Side-chain variation in a minibinder against a Lar family protein

The target was a Lar family restriction alleviation protein from the Burkholderia cepacia complex.

Target sequence: MTSKLPACPFCGFVDCTVSRGLISKWSFVYCPGCLAEGPACNTEDEAIAAWARRAPTQQPSGDVTEQPSLTNPLTPYGMLVRALRIVAQTSLHDMSQALLLSPAKLSEMEFGREPVTSEIVREVGTYFESLGIHNMRPALQYAVDAARAQGGEQK

Starting binder sequence: SFYYRFLDKNLTPRDVREILREEIAKYEAMGEPEAVEFRRALEGVTSNEELADVMVEFTVWYFRRRNQ

The predicted pose of the binder on its target:
């Protein structure tokens, strides 16, 4: 416990902590009692303040109340592929050339707006294997399956 | 959250390592036994290939746990 934090607003746990990436510089409060995470913020003080609030009703200019898809727009497949492109030090454009798919189509798959087929899983896995990252296909398939758990339907 | 952190286009492999370390630490604090193994595997990483292997295995575990 580095500082006193308010109790978790969801479950009342009293020993929540502030997490901060040394490189990413994002801070957020984490509750181990119920697994809640506060919003990621630029400073610890902002993260603590956001943690103390449940549902801020502050609206941006323009009176927009839509749930932001930008808070986490990636599917589990998209998150995995983007992380692995970073680790492999490659780009969306390089990947598009290797797979003979447009960058837009690849991006749409990552955001869940284009279906990811078993053929795509195989081709993406082969691509990352060519970059020295092995055994990707089972993880990619699990990520696709996790994103499509509603109803068990496959595309 | 974990997924949100990968929207940043300026991340490096070192940033991915730090993000994984932070996420694993949350599960270790909760007493998840696999988290200790992931932390040890991450501490032993000496290449981007090994980092990716840990990322892949953690991601599979992460999704399985959330679907239980």
């Amino acid at each position: 416990m580095t500082s006193k934090l308010p109790a978790c607003p969801f479950c009342g746990f009293v020993d929540c902590t502030v997490s901060r990436g040394l490189i990413s510089k994002w801070s957020f409060v984490y509750c181990p009692g119920c697994l809640a995470e506060g919003p990621a913020c630029n400073t610890e003080d902002e993260a603590i303040a956001a943690w103390a609030r449940r549902a801020p009703t502050q609206q941006p200019s323009g009176d927009v109340t839509e749930q932001p898809s930008l808070t986490n727009p990636l599917t589990p497949y998209g998150m995995l592929v983007r992380a692995l492109r970073i680790v492999a030090q490659t780009s969306l454009h390089d990947m598009s050339q290797a797979l003979l798919l447009s960058p837009a189509k690849l991006s749409e798959m990552e955001f869940g707006r284009e279906p990811v087929t078993s053929e795509i899983v195989r081709e993406v896995g082969t691509y990352f294997e060519s970059l020295g990252i092995h055994n990707m296909r089972p993880a990619l398939q699990y990520a696709v399956d996790a994103a499509r758990a509603q109803g068990g339907e496959q595309k | 959250s974990f997924y949100y952190r990968f929207l940043d286009k300026n991340l490096t492999p070192r940033d991915v390592r730090e993000i994984l370390r932070e996420e694993i630490a949350k599960y270790e604090a909760m007493g998840e036994p696999e988290a200790v193994e992931f932390r040890r595997a991450l501490e032993g990483v000496t290449s981007n290939e090994e980092l990716a292997d840990v990322m892949v295995e953690f991601t599979v575990w992460y999704f399985r746990r959330r679907n239980q």

All structures and all differences in binding were computed, not measured.

1. The first candidate carried Glu49Gln in binder helix 4, where glutamate had hydrogen-bonded to target His134. Introducing it gave tighter predicted binding, and it became the incumbent. In a shifted pose, glutamine lay against target Ile133 and His134 and hydrogen-bonded to the latter's backbone, while binder Ala52 reached target Met136. A neutral amide, able to donate hydrogen bonds, may have suited this loop better than a carboxylate.

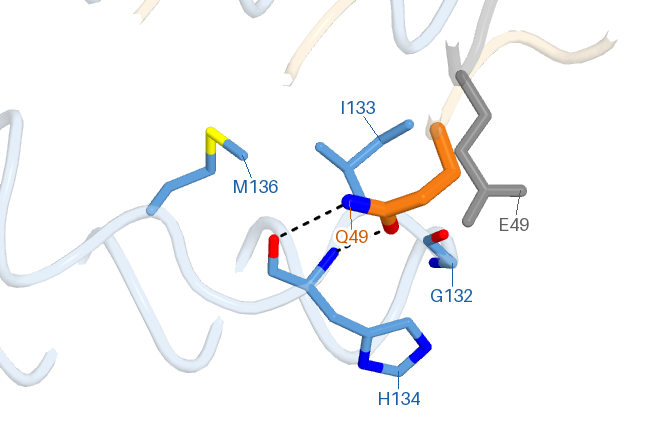
Glu49Gln, with the old side chain gray, the new one orange, and target Gly132, Ile133, His134 and Met136 blue. Here and below, any dashes link polar atoms that lie close in one sampled model; the text counts only contacts that most of the models share.

2. Lys26Ile/Gln49Met replaced that glutamine and a helix 2 lysine with no stable partner. Predicted affinity stayed about level with the incumbent, which was retained. The binder moved, bringing Ile26 to target Tyr30 and Met49 to target Ala88 and Gly132. New contacts may have offset the lost hydrogen bond.

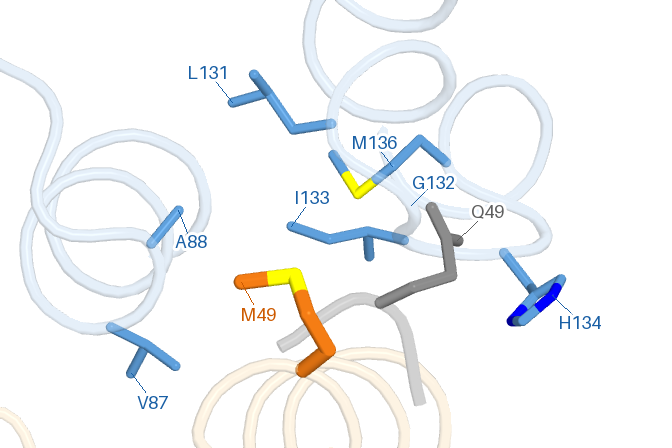
Gln49Met beside target Ala88, Gly132, Ile133 and His134.

3. Arg5Val/Ala52Glu changed an unengaged helix 1 arginine and the alanine resting on target Met136. This candidate was predicted to be a far weaker binder than the incumbent. No reliable pose emerged, so contacts could not explain the result, although forcing a larger, charged group against a hydrophobic surface was a plausible cause.

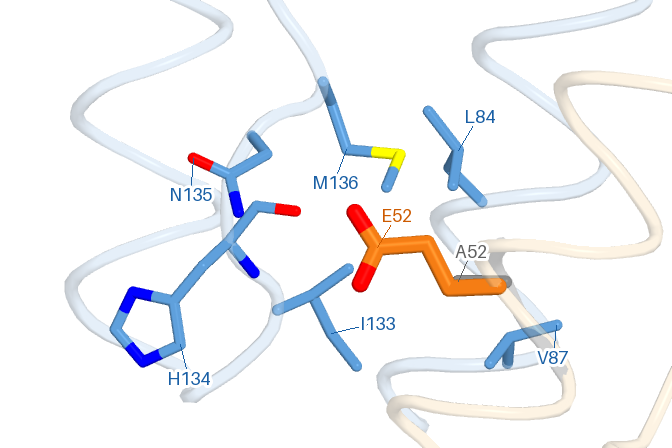
Ala52Glu superimposed on the earlier pose, near target Leu84, Ile133 and Met136.

4. Met55Ser shortened a helix 4 side chain that had contacted target Ala83 and Leu84. Computed binding after this change was reduced. The pose shifted and serine only grazed target Leu80, suggesting that a small polar residue could not cover this nonpolar patch.

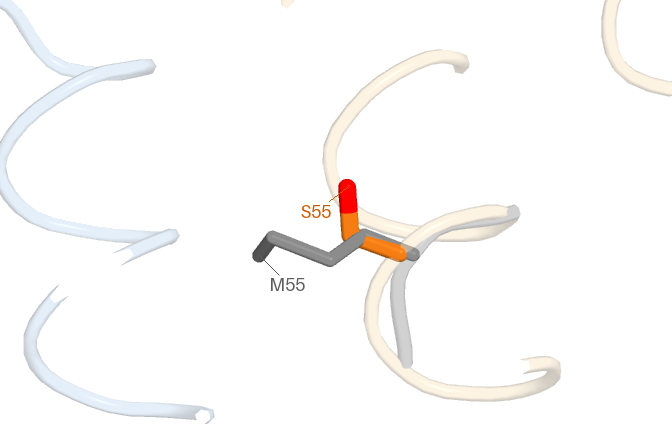
Met55Ser, with the old binder superimposed on the new pose and no target residue near enough to draw.

5. Phe6Tyr/Gln49Phe altered a helix 1 ring lying on target Met79 and Ala83, together with the glutamine at target His134. The pair was expected to lower affinity. Tyr6 kept only target Ala83, and Phe49 met only target Gly132. The added hydroxyl, the missing amide or both could have been responsible.

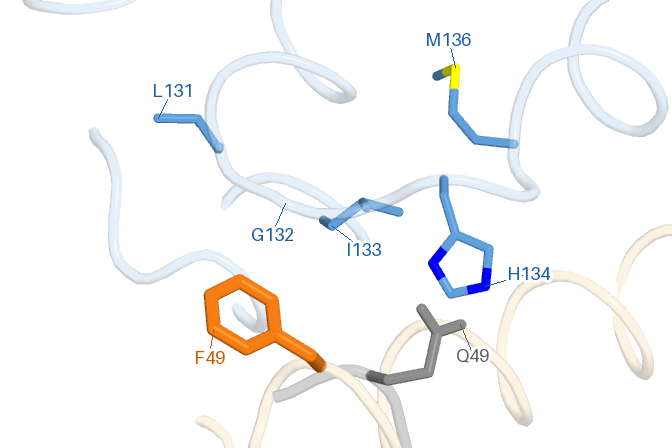
Gln49Phe beside target Gly132, Ile133 and His134.

6. Lys9Glu/Met55Leu changed a loop lysine without lasting contacts and the methionine on target Ala83 and Leu84. Relative to the incumbent, it made the modelled interaction much stronger, and both changes were carried forward. In a shifted pose, Glu9 formed salt bridges with target Arg82 and Arg85, despite the like charge of target Glu110 nearby. Leu55 kept methionine's partners and added target Leu80. Charge pairing and fuller hydrophobic packing may both have helped, but their shares were not separated.

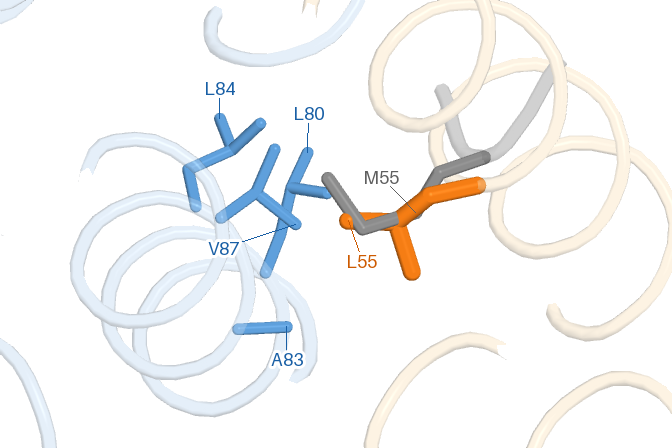
Met55Leu among target Leu80, Ala83, Leu84 and Val87.

7. Gln49Tyr/Leu51Val replaced the glutamine at target His134 and a helix 4 leucine touching target Val87. With both introduced, predicted binding became much looser. Val51 still reached target Val87, but Tyr49 lay against target Ala88, Leu131 and Ile133. The displaced binder lost contacts with target Met136 and Leu80, which may have outweighed its gains elsewhere.

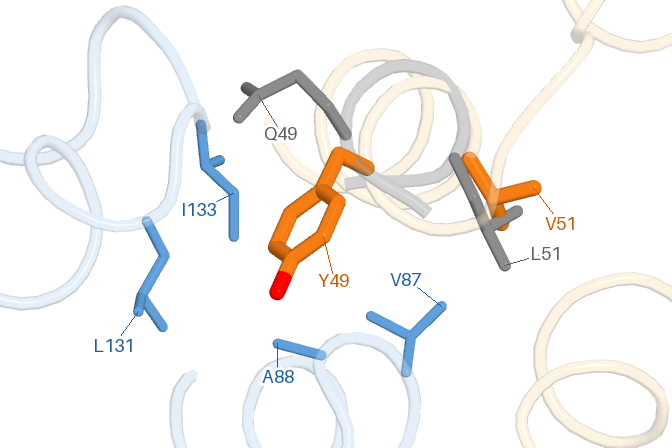
Gln49Tyr/Leu51Val near target Val87, Ala88, Leu131 and Ile133, with the old binder superimposed on the new pose.

8. Leu55Val trimmed the leucine spanning target Leu80, Ala83 and Leu84. This candidate's predicted affinity sank below the incumbent's. Valine merely brushed target Leu80, Ala83 and Val87, implying that the position needed reach as well as hydrophobicity.

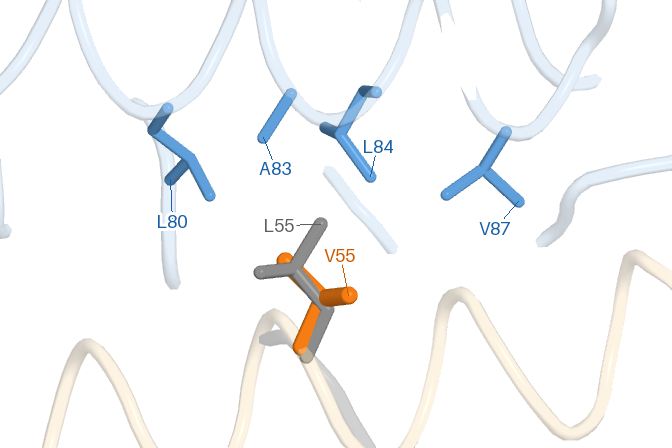
Leu55Val near target Leu80, Ala83, Leu84 and Val87, with the old binder superimposed on the new pose.

9. Arg5His/Gln49Tyr exchanged an arginine that by then touched target Ser24 and the glutamine at target Ile133 and His134. The result was modelled as a weaker binder than the incumbent. His5 found no stable partner, and Tyr49 contacted only target Gly132. Losing glutamine's hydrogen bond may again have contributed.

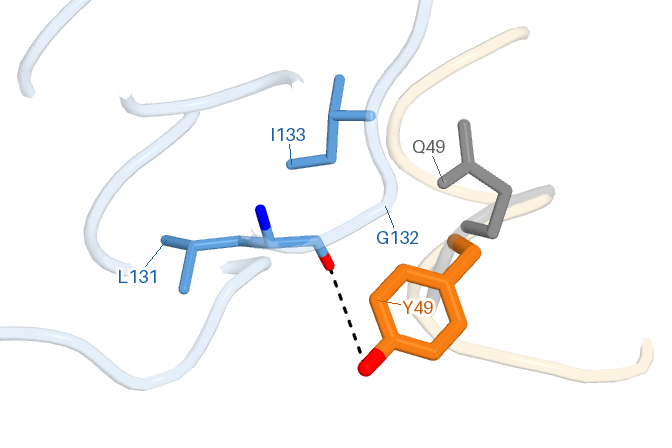
Gln49Tyr near target Leu131, Gly132 and Ile133, with the old binder superimposed on the new pose.

10. Leu55Phe placed a ring where leucine had met target Leu80, Ala83 and Leu84. Predicted binding afterwards was greatly reduced. Phenylalanine kept those partners and added target Met79, but binder Gln49 lost its hold on target Ile133 and His134. The extra bulk probably disturbed the seating of helix 4.

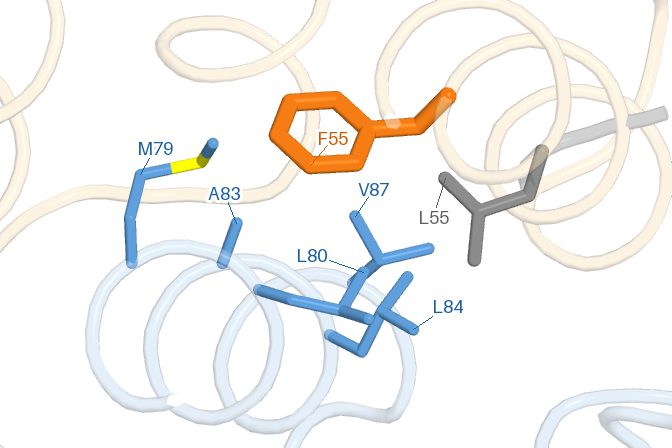
Leu55Phe among target Met79, Leu80, Ala83 and Leu84.

11. Phe6Trp enlarged the ring on target Met79 and Ala83. It was expected to leave affinity essentially intact, and the incumbent stood. Tryptophan retained these contacts, reached target Ile86 and made a backbone hydrogen bond with target Arg82, while binder Pro13 lost target Val87. The site apparently accommodated a larger ring without rewarding it.

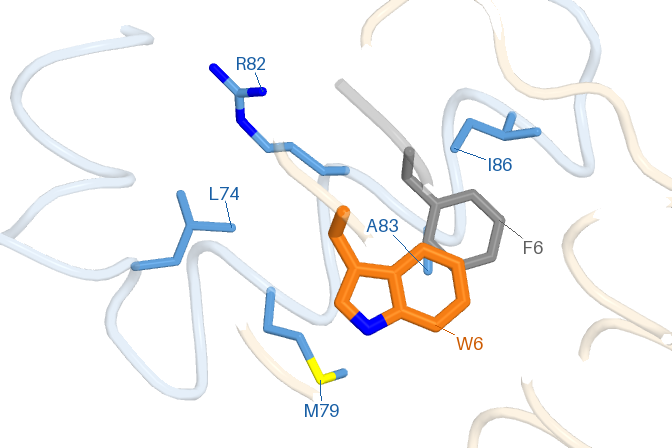
Phe6Trp beside target Met79, Arg82, Ala83 and Ile86.

12. Val16Ser changed a helix 2 valine seated on target Ile86 and Val87. Compared with the incumbent, it made the computed interaction far weaker. Serine scarcely reached either residue, and binder Leu55 lost target Leu80. Removing nonpolar cover from these branched side chains was the likely cost.

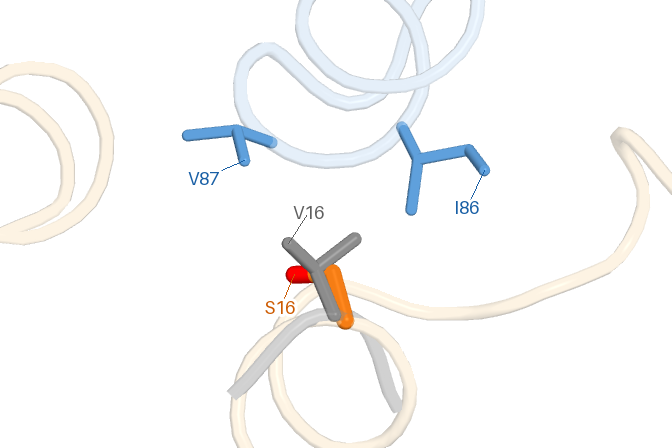
Val16Ser near target Ile86 and Val87, with the old binder superimposed on the new pose.

13. Gln49Glu/Thr59Val replaced the glutamine at target His134 and a helix 4 threonine on target Met79 and Leu80. Introducing the pair loosened predicted binding. Val59 preserved threonine's contacts, whereas Glu49 only skimmed target Gly132 and His134. Together with the first candidate, this pointed to glutamate, though valine might have contributed.

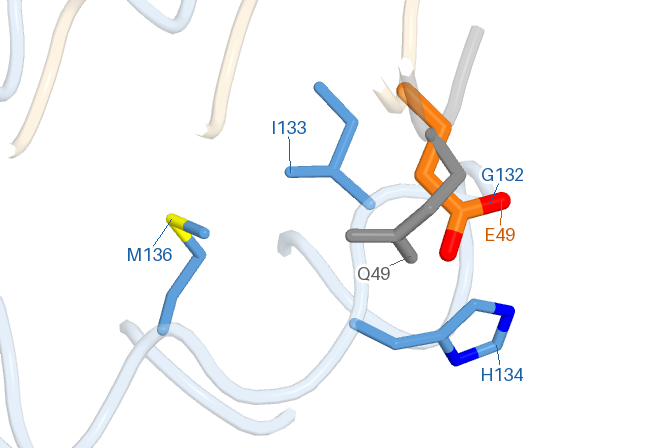
Gln49Glu beside target Gly132, Ile133 and His134.

14. Phe63Leu removed a ring near the end of helix 4 that had touched target Pro76 and Met79. Predicted affinity rose above the incumbent's, and the change was kept. Leucine retained target Pro76 and engaged target Tyr142, Ala143 and Ala146, while binder Tyr3 gained target Pro76. The smaller side chain seemingly fitted better between these target helices.

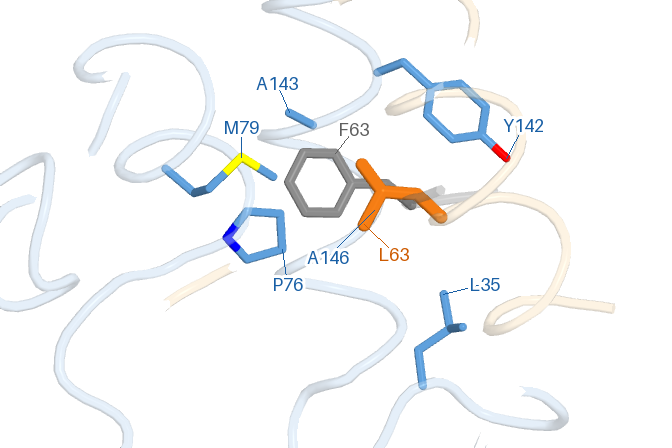
Phe63Leu among target Pro76, Met79, Tyr142, Ala143 and Ala146.

15. Arg66Trp/Asn67Val altered residues near the binder's C terminus that had grazed target Gln150 and Ala146, respectively. The candidate was predicted to bind about as well as the incumbent and was not adopted. Trp66 had no lasting contact, while Val67 met target Gln150 through packing and a backbone hydrogen bond. This edge of the interface appeared to matter little.

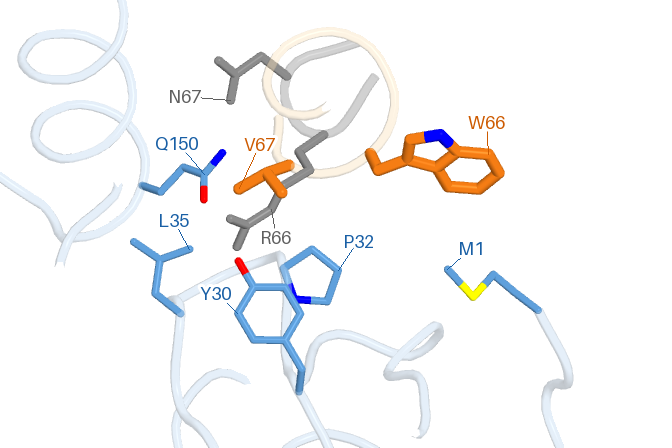
Arg66Trp/Asn67Val near target Tyr30, Pro32, Leu35 and Gln150, with the old binder superimposed on the new pose.

16. Leu51Phe/Tyr62Met changed the leucine on target Val87 and a helix 4 tyrosine without a stable partner. Computed binding after these changes was improved, and both were kept. Phe51 still touched target Val87, and Met62 remained unengaged. As the pose shifted, binder Asn48 gained target Ile133 but lost its hydrogen bond to target Val87, which binder Pro13 and Val16 also left. These contacts did not explain the gain.

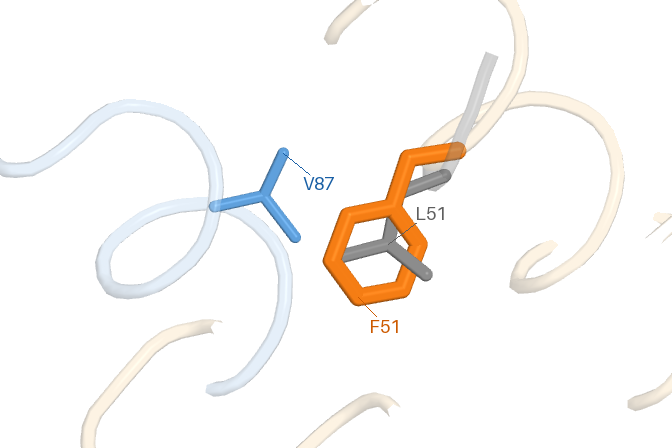
Leu51Phe beside target Val87, with the old binder superimposed on the new pose.

The best design overall carried Lys9Glu/Glu49Gln/Leu51Phe/Met55Leu/Tyr62Met/Phe63Leu. Its interface was modelled with confidence, and it was predicted to bind far better than the starting design.

Final binder sequence: SFYYRFLDENLTPRDVREILREEIAKYEAMGEPEAVEFRRALEGVTSNQEFADVLVEFTVWMLRRRNQ

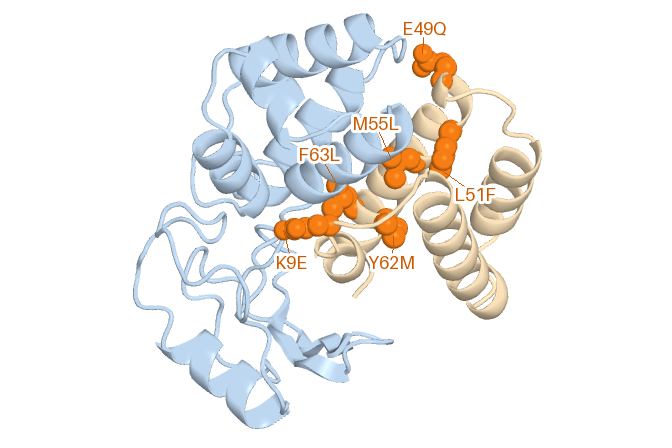
The final complex, with the target pale blue, the binder pale orange and side chains differing from the start as orange spheres.

The predictions favored a largely hydrophobic interface carried by binder helix 4, with closely matched side-chain sizes. At binder position 55, facing target Leu80, Ala83 and Leu84, leucine outperformed both smaller valine and bulkier phenylalanine. Leucine also surpassed phenylalanine at position 63. Outside that helix, the predictions favored nonpolar Val16 against target Ile86, and either phenylalanine or tryptophan at position 6 against target Met79 and Ala83.

Among polar residues, they favored binder Gln49, bonded to the backbone of target His134. Binder Glu9, opposite target Arg82 and Arg85, was supported only as part of a paired change, as were binder Phe51 and Met62. The predictions argued against serine at binder positions 16 and 55 and glutamate at 49. Less certainly, because other changes accompanied them, they also disfavored aromatic residues at 49 and glutamate in place of the small Ala52.